# Reading a nanobody's interface with an ACB domain

The target, an ACB domain-containing protein from Opisthokonta: MSDPASTGNSDFIKAAADVKNLATKPNNEELLQLYALFKQSISGDNTSACPGMFDLQGKAKWSAWEKVKGTSKEDAQAQYIALVKQLQGKN

The starting nanobody: QWQLVESGGGLVQAGGSLRLSCTASGFTVSNSVNAWYRQTAGNEREWVAFITSLGVTDYAKSVKGRFTISRDNAKNTVYLQMNSLKPEDTAVYYCATDLSRLDSRSKMHWGQGTPVTVSS

Structure prediction before any mutation:
């Protein structure tokens, strides 16, 4: 699994740790957004194969990442940080 | 206590249209990933389309451009609009959903199916 430390972005690294300790658990919409931005932040554009026919959650995650294609790693990191801060404010 | 009930299947001529409905009870469709699958006699079920909680959609290659998945959250119902129907679209169509949180183990739930026959 990709390591947030590889970005060299201390704010992003902190956000990735903080998301694990949210008082209010994210809903599935928020989880998809977090997943897509996390993958884009570290790995960039999705080049992976679409998951198998019966892996519906995998298909959803894959499609969410595909939708953010073209976002720079830096922009994805900034958006991820903002989303985590927004979720922290819901506590 | 979860239920998915498909409706709207039937006999339609090639080139025609049909709208399938999948109404959920015991859970809210907007918080889950919803999909349509279909199965012809003697074959495995094949995926047709999905819609995520974000409203992101995707389709199998064989139906892209002809079928549209949508959701009406007020009615707790997922739709499959099928246009330009072909005889090879003949199948039992199943509504499916994954109710699990994306950070937990996946578990799919299925409806009973609604048969669609497309005649030439």
């Amino acid at each position: 699994m990709s390591d947030p430390a590889s970005t060299g972005n201390s704010d992003f690294i902190k956000a990735a740790a903080d998301v694990k300790n949210l008082a209010t658990k994210p809903n599935n919409e928020e989880l998809l957004q977090l997943y897509a931005l996390f993958k884009q932040s570290i790995s960039g554009d999705n080049t992976s194969a679409c998951p198998g026919m019966f892996d519906l959650q995998g298909k959803a995650k894959w499609s969410a990442w595909e939708k953010v294609k073209g976002t720079s790693k830096e922009d994805a990191q900034a958006q991820y940080i903002a989303l985590v801060k927004q979720l922290q404010g819901k506590n | 206590q979860w239920q998915l009930v498909e409706s709207g299947g039937g006999l339609v001529q090639a080139g025609g249209s049909l709208r399938l409905s999948c109404t959920a009870s015991g859970f809210t469709v907007s918080n889950s990933v919803n999909a349509w699958y279909r199965q012809t006699a003697g074959n495995e079920r094949e995926w047709v389309a999905f819609i995520t909680s974000l409203g992101v959609t995707d389709y199998a290659k064989s139906v892209k451009g002809r079928f549209t998945i949508s959701r009406d959250n007020a009615k707790n119902t997922v739709y499959l609009q099928m246009n330009s129907l072909k005889p090879e679209d003949t199948a039992v169509y199943y509504c499916a959903t994954d109710l699990s949180r994306l950070d937990s183990r996946s578990k799919m739930h299925w409806g009973q199916g609604t048969p669609v026959t497309v005649s030439s």

The site has two neighbouring parts. Target residues N27 to Q33 form the start of a helix, mixing polar side chains with L31 and L32. Beside them, a target loop presents M53 and F54 and leads into a helical stretch from L56 to K67. The nanobody meets this surface with its binding loops, CDR1, CDR2 and CDR3, and with part of its framework. Numbering is sequential along each chain and follows no antibody scheme.

All structures and outcomes here are computed, and no experiment supports them. Each trial makes one mutation in the current lead, which at first is the starting nanobody.

## The face over target L56 and Q57

Q: Binder V33, in CDR1, touches target L56 and A60. What happens when V33T swaps a methyl group for a hydroxyl?

A: Predicted binding is essentially unchanged, and the lead keeps valine. T33 still meets target L56 but leaves A60, while binder S100 gains a hydrogen bond to target Q57. Threonine's valine-like shape probably explains the tolerance.

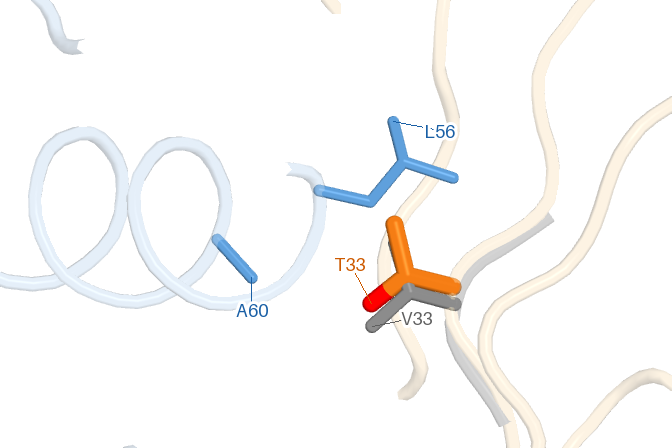
V33T beside target L56 and A60, with the old side chain in gray, the new one in orange and target residues in blue. Throughout, dashed lines are the polar contacts of just the one model drawn; only those that persist from model to model count as bonds in the text.

Q: The ring of binder F50, in CDR2, lies against target L56, K59 and S63. How does F50Q fare?

A: The modelled interface deteriorates. The variant cannot be placed reliably, so its contacts are unknown. A flexible amide is plausibly a poor substitute for a broad ring covering leucine and the hydrocarbon stem of lysine.

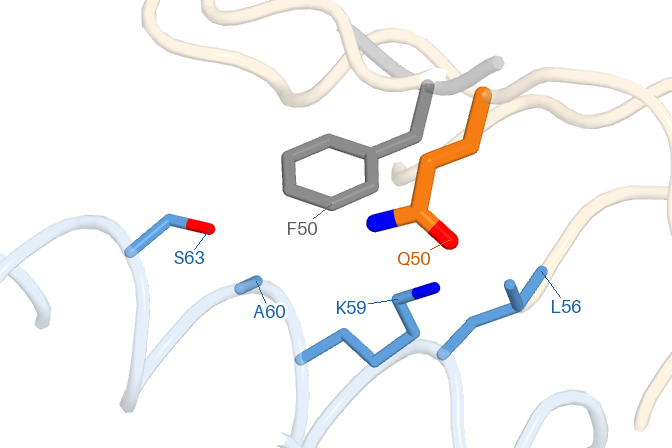
F50Q with target L56, K59, A60 and S63.

Q: Binder D98, in CDR3, rests against target Q57. What follows from D98H?

A: Predicted binding is sharply reduced, and no dependable arrangement of the complex emerges. Histidine both removes a negative charge and adds a bulky ring. Either could unsettle CDR3, and this trial cannot separate the two.

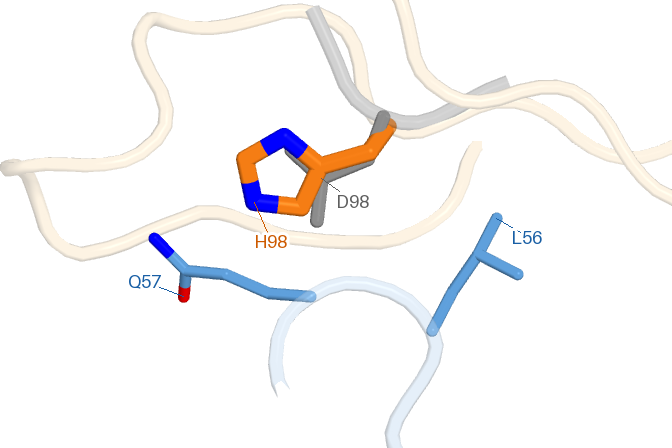
D98H near target L56 and Q57.

Q: Return to binder F50 and its contacts with target L56, K59 and S63. What does F50D do, offering an acid near that lysine?

A: It comes out behind in the prediction, with no trustworthy structure to show a salt bridge. Since glutamine and aspartate both fall short, the position seems to prefer a large nonpolar surface. F50 stays.

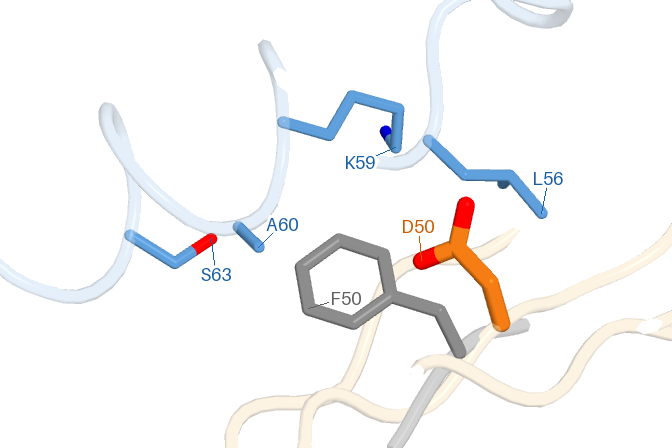
F50D among target L56, K59, A60 and S63.

## CDR3 and the neighbouring surface

Q: Binder S100 makes a hydrogen bond to target N28 through its backbone. What if S100G removes the side chain?

A: The prediction puts the two designs about level, so serine is retained. G100 keeps the bond to target N28 and adds a backbone bond to Q57, while binder S106 loses touch with Q57. A residue that works through its backbone may have little need of its side chain.

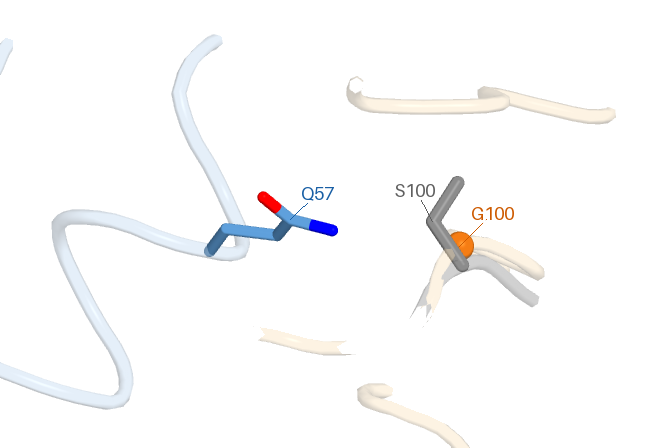
S100G next to target Q57.

Q: Binder L102 nestles among target N28, L31, L32, Q57 and K61, and its backbone bonds to N28. How does the similarly sized asparagine of L102N compare?

A: It comes out far behind in the prediction, and its placement is uncertain. The likely cost is burying a polar amide beside the target's leucines, which offer no side-chain hydrogen bonds to replace those with water.

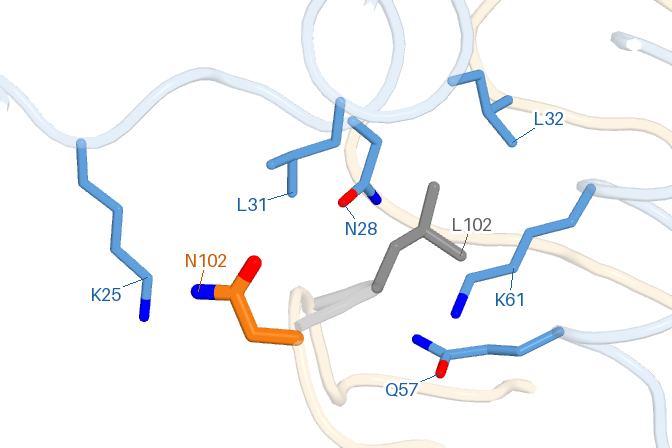
L102N amid target N28, L31, L32, Q57 and K61.

Q: The methyl group of binder A35, in CDR1, meets target L56. What comes of supplying more hydrocarbon with A35L?

A: The modelled interface deteriorates badly, leaving no reliable contacts to inspect. Binder V33, F50 and M108 already surround target L56, so a larger residue probably takes space that L56 itself needs.

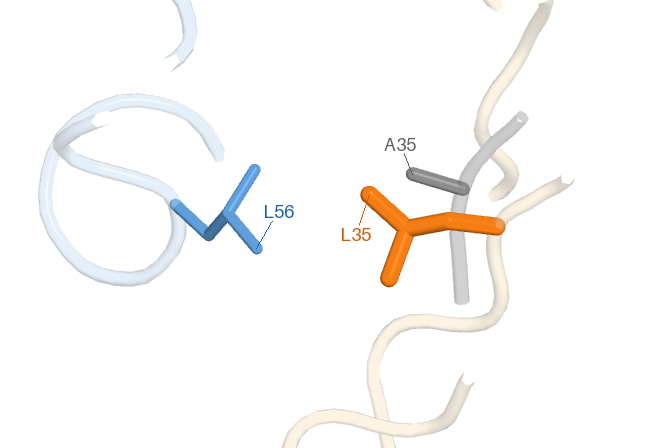
A35L facing target L56.

Q: Binder S106 sits against target Q57. What is the effect of an aromatic ring here, through S106Y?

A: Predicted binding is reduced. Tyrosine may be too large for this spot, although the complex is too uncertain to show a particular clash.

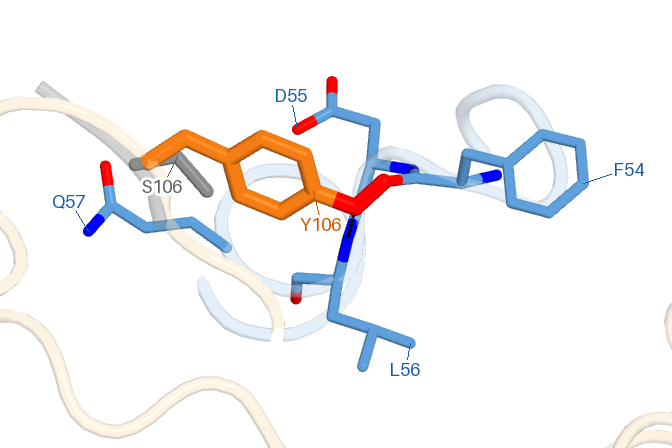
S106Y alongside target F54, D55, L56 and Q57.

Q: Binder R101 lies against target K25, bringing positive charges together. It also hydrogen-bonds to the backbone of target P26 and, through its own backbone, to Q57. Where does R101T leave the design?

A: Far behind in the prediction, with no well-defined placement. Removing the charge repulsion is evidently not enough. A short, polar threonine may give up arginine's contacts while offering little in exchange.

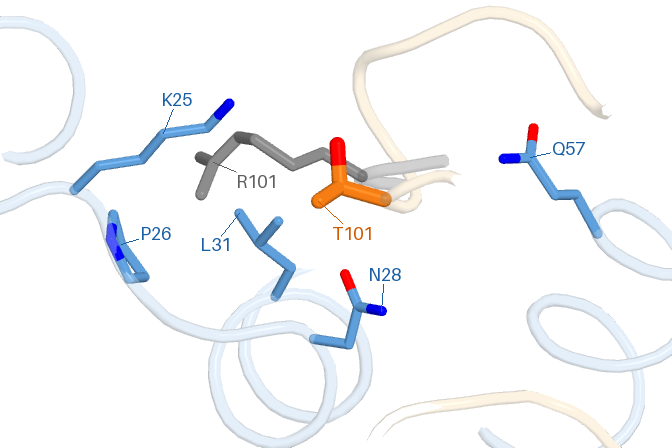
R101T with target K25, P26, N28 and Q57.

Q: Consider binder L102 again, next to target L31 and L32. How does the site respond to L102H?

A: Predicted binding is greatly reduced, and histidine's contacts cannot be assigned with confidence. Together with asparagine, it suggests that this lead needs a nonpolar side chain in the patch around target L32.

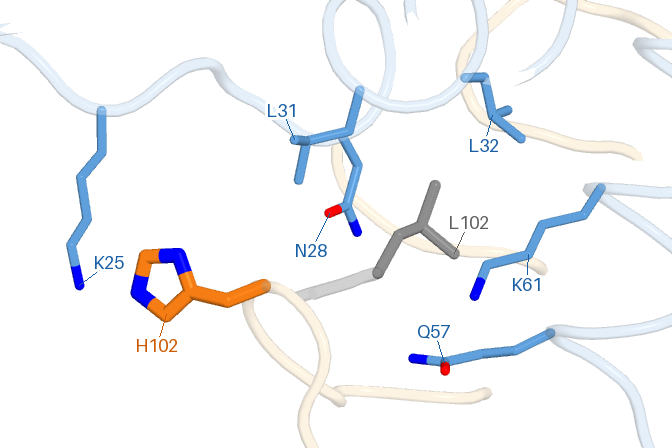
L102H, laid onto the earlier design's pose, with target N28, L31, L32, Q57 and K61.

Q: What about R101F, which replaces the binder's arginine beside target K25 and P26 with an uncharged ring?

A: The modelled interface deteriorates severely, and the variant finds no convincing position. Hydrophobicity alone does not appear to suffice, perhaps because a rigid ring fits poorly. The starting nanobody is still the current lead.

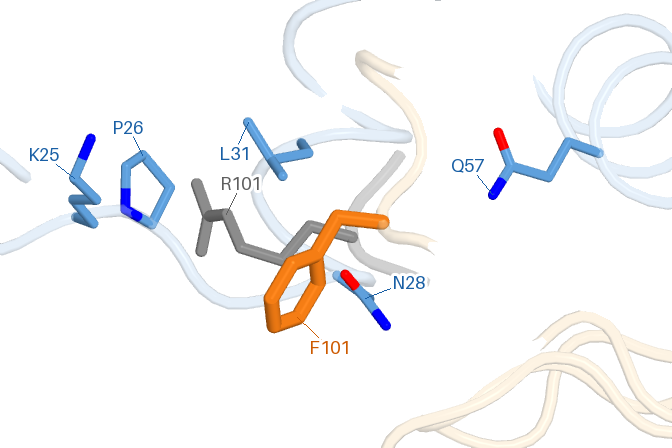
R101F near target K25, P26, N28 and Q57.

## CDR2 at the start of the target helix

Q: Binder S53 touches target E29 and hydrogen-bonds to its backbone. What happens with S53P, which has no hydroxyl?

A: The modelled interface improves, and this variant becomes the current lead. P53 gives up the hydrogen bond but fits against target N28, E29 and L32, while binder V56 loses contact with target K67. Proline's compact ring probably repays these losses with nonpolar contact, and it may also steady the loop.

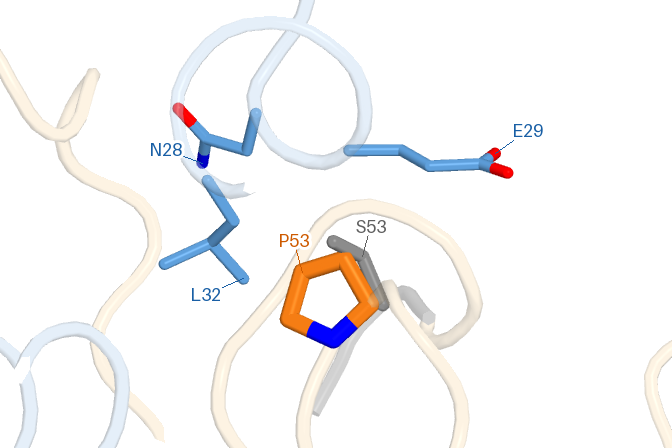
S53P against target N28, E29 and L32.

Q: With binder P53 now meeting target N28, E29 and L32, how does the larger ring of P53Y compare?

A: It comes out behind in the prediction, so proline is kept. Y53 reaches the same target residues, but binder N31 loses its hydrogen bonds and contact with target N28. New contacts from binder S100 to target Q57 and binder L102 to target K61 apparently do not compensate. The extra bulk may disturb the neighbouring CDR1.

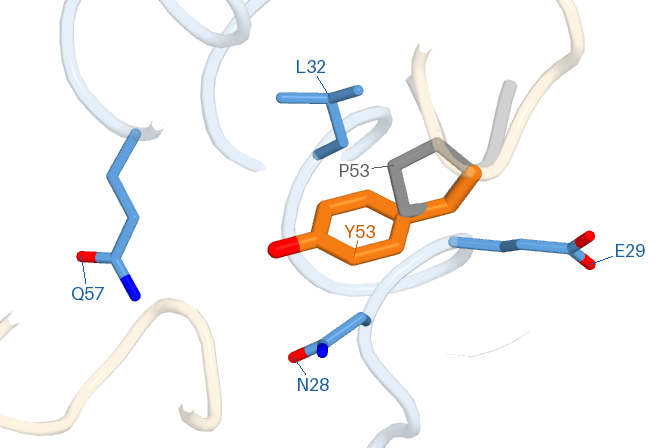
P53Y with target N28, E29, L32 and Q57.

## CDR3 around target N28

Q: In the lead carrying P53, binder R101 still lies beside target K25 and bonds to P26 and Q57. What does R101I bring?

A: Predicted binding is improved, and R101I joins S53P in the current lead. I101 occupies a different place from arginine, against target N28, L32 and K61, much where binder L102 sits in the starting design. Binder S100 and L102 lose their backbone bonds to target N28, while binder D98 gains a hydrogen bond to target Q57. In CDR2, L54 now reaches target A64 and V56 reaches target S63.

The likely explanation is a rearranged CDR3 that seats a branched hydrocarbon in this patch, for which threonine may be too small and polar, and phenylalanine too broad. Those two were tried without P53, however, so the comparison is imperfect.

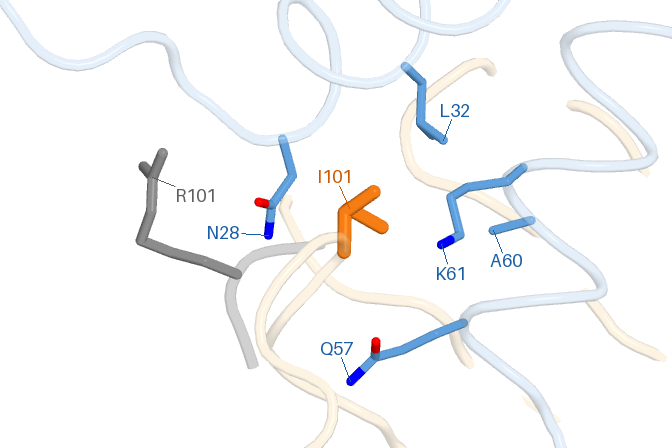
R101I, with the old binder laid onto the new pose, among target N28, L32, Q57, A60 and K61.

Q: Binder I101 is tucked against target N28, L32 and K61. How does I101Y, with a ring and a hydroxyl, fare?

A: It falls far behind in the prediction. Y101 lies by target K25, P26 and L31 and makes hydrogen bonds like arginine's, while binder L102 returns to target N28 and L32. Binder D98 loses its hold on target Q57, and binder L99 its backbone bond to target N28. Tyrosine seems to push the loop back toward its earlier arrangement.

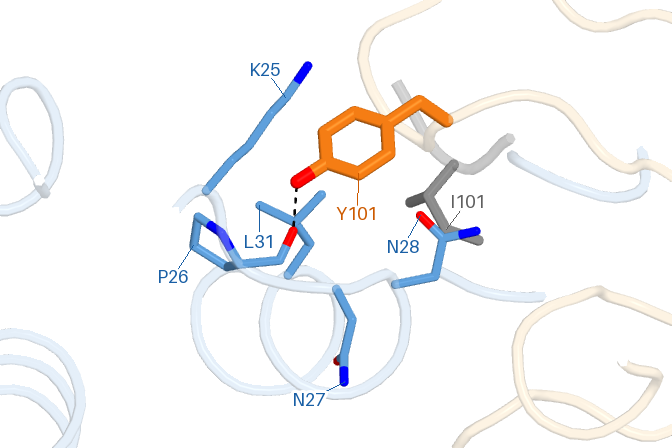
I101Y, with the old binder laid onto the new pose, beside target K25, P26, N28 and L31.

Q: And if I101F offers that same patch of target N28, L32 and K61 a ring without the hydroxyl?

A: Predicted binding is again much reduced, and isoleucine stays. F101 remains by target N28 and L32 but meets Q57 and A60 in place of K61. The same interactions of binder D98 and L99 disappear as with tyrosine, suggesting that neither ring fits without distorting the loop.

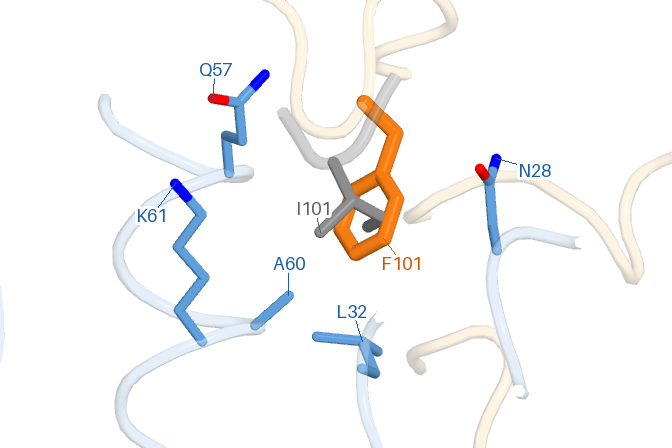
I101F amid target N28, L32, Q57, A60 and K61.

## Along the target helix from L56 to K67

Q: Binder V33 still touches target L56 and A60. What does V33Y do there?

A: The modelled interface deteriorates drastically, and no reliable complex results. Given that threonine is tolerated, size is the probable problem: there seems to be little room between this position and the helix.

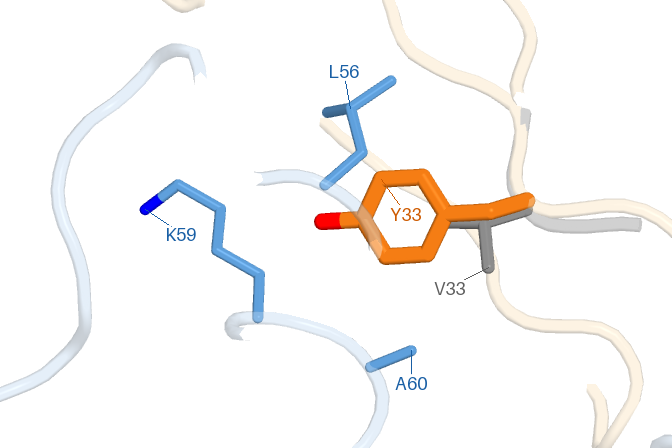
V33Y facing target L56, K59 and A60.

Q: Binder V56, in CDR2, contacts target S63. What difference does the one extra carbon of V56I make?

A: The variant comes out ahead in the prediction and becomes the current lead. I56 keeps target S63 and extends to A64 and K67. Its added reach probably covers more of the helix, including lysine's hydrocarbon stem, while preserving valine's branched shape.

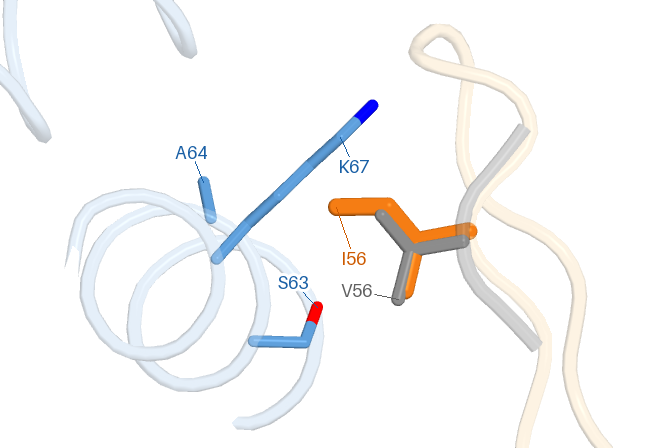
V56I alongside target S63, A64 and K67.

## The whole interface

The best design overall carries S53P/V56I/R101I and comes out far ahead of the starting nanobody in the prediction.

Its sequence: QWQLVESGGGLVQAGGSLRLSCTASGFTVSNSVNAWYRQTAGNEREWVAFITPLGITDYAKSVKGRFTISRDNAKNTVYLQMNSLKPEDTAVYYCATDLSILDSRSKMHWGQGTPVTVSS

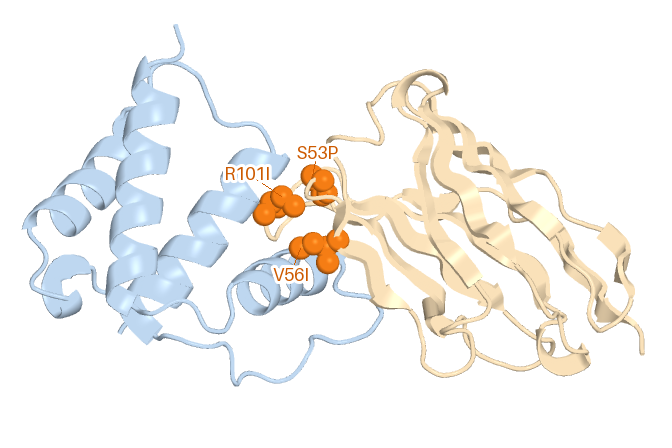
The final complex, with the target in pale blue, the binder in pale orange and the side chains changed by S53P/V56I/R101I as orange spheres.

Against this target, the predictions favor nonpolar side chains closely matched to the available space. Around target N28 and L32, that means proline at binder position 53 and isoleucine at 101. Along target S63 to K67, it means isoleucine at binder position 56 and a retained F50. Facing target L56, binder positions 33 and 35 do best kept small, with valine or threonine at the first and alanine at the second.

Hydrogen bonds centre on target N28, reached by binder N31 and the backbone of L99, and on target Q57, reached by binder D98 and the backbones of S100 and D103. Binder framework residues Y37, R45, W47 and W110 cover target M53 and F54 in the model, although no trial tests their importance.

The predictions disfavor polar replacements for binder F50 or L102, histidine at 98, threonine at 101, added bulk at 33, 35, 53 or 106, and aromatic rings at 101. The results for 98, 102 and 106, and for threonine at 101, come from the starting design and may differ once CDR3 shifts. Each side chain is best judged together with its neighbours, because a larger one can keep its own modelled contacts while costing them theirs.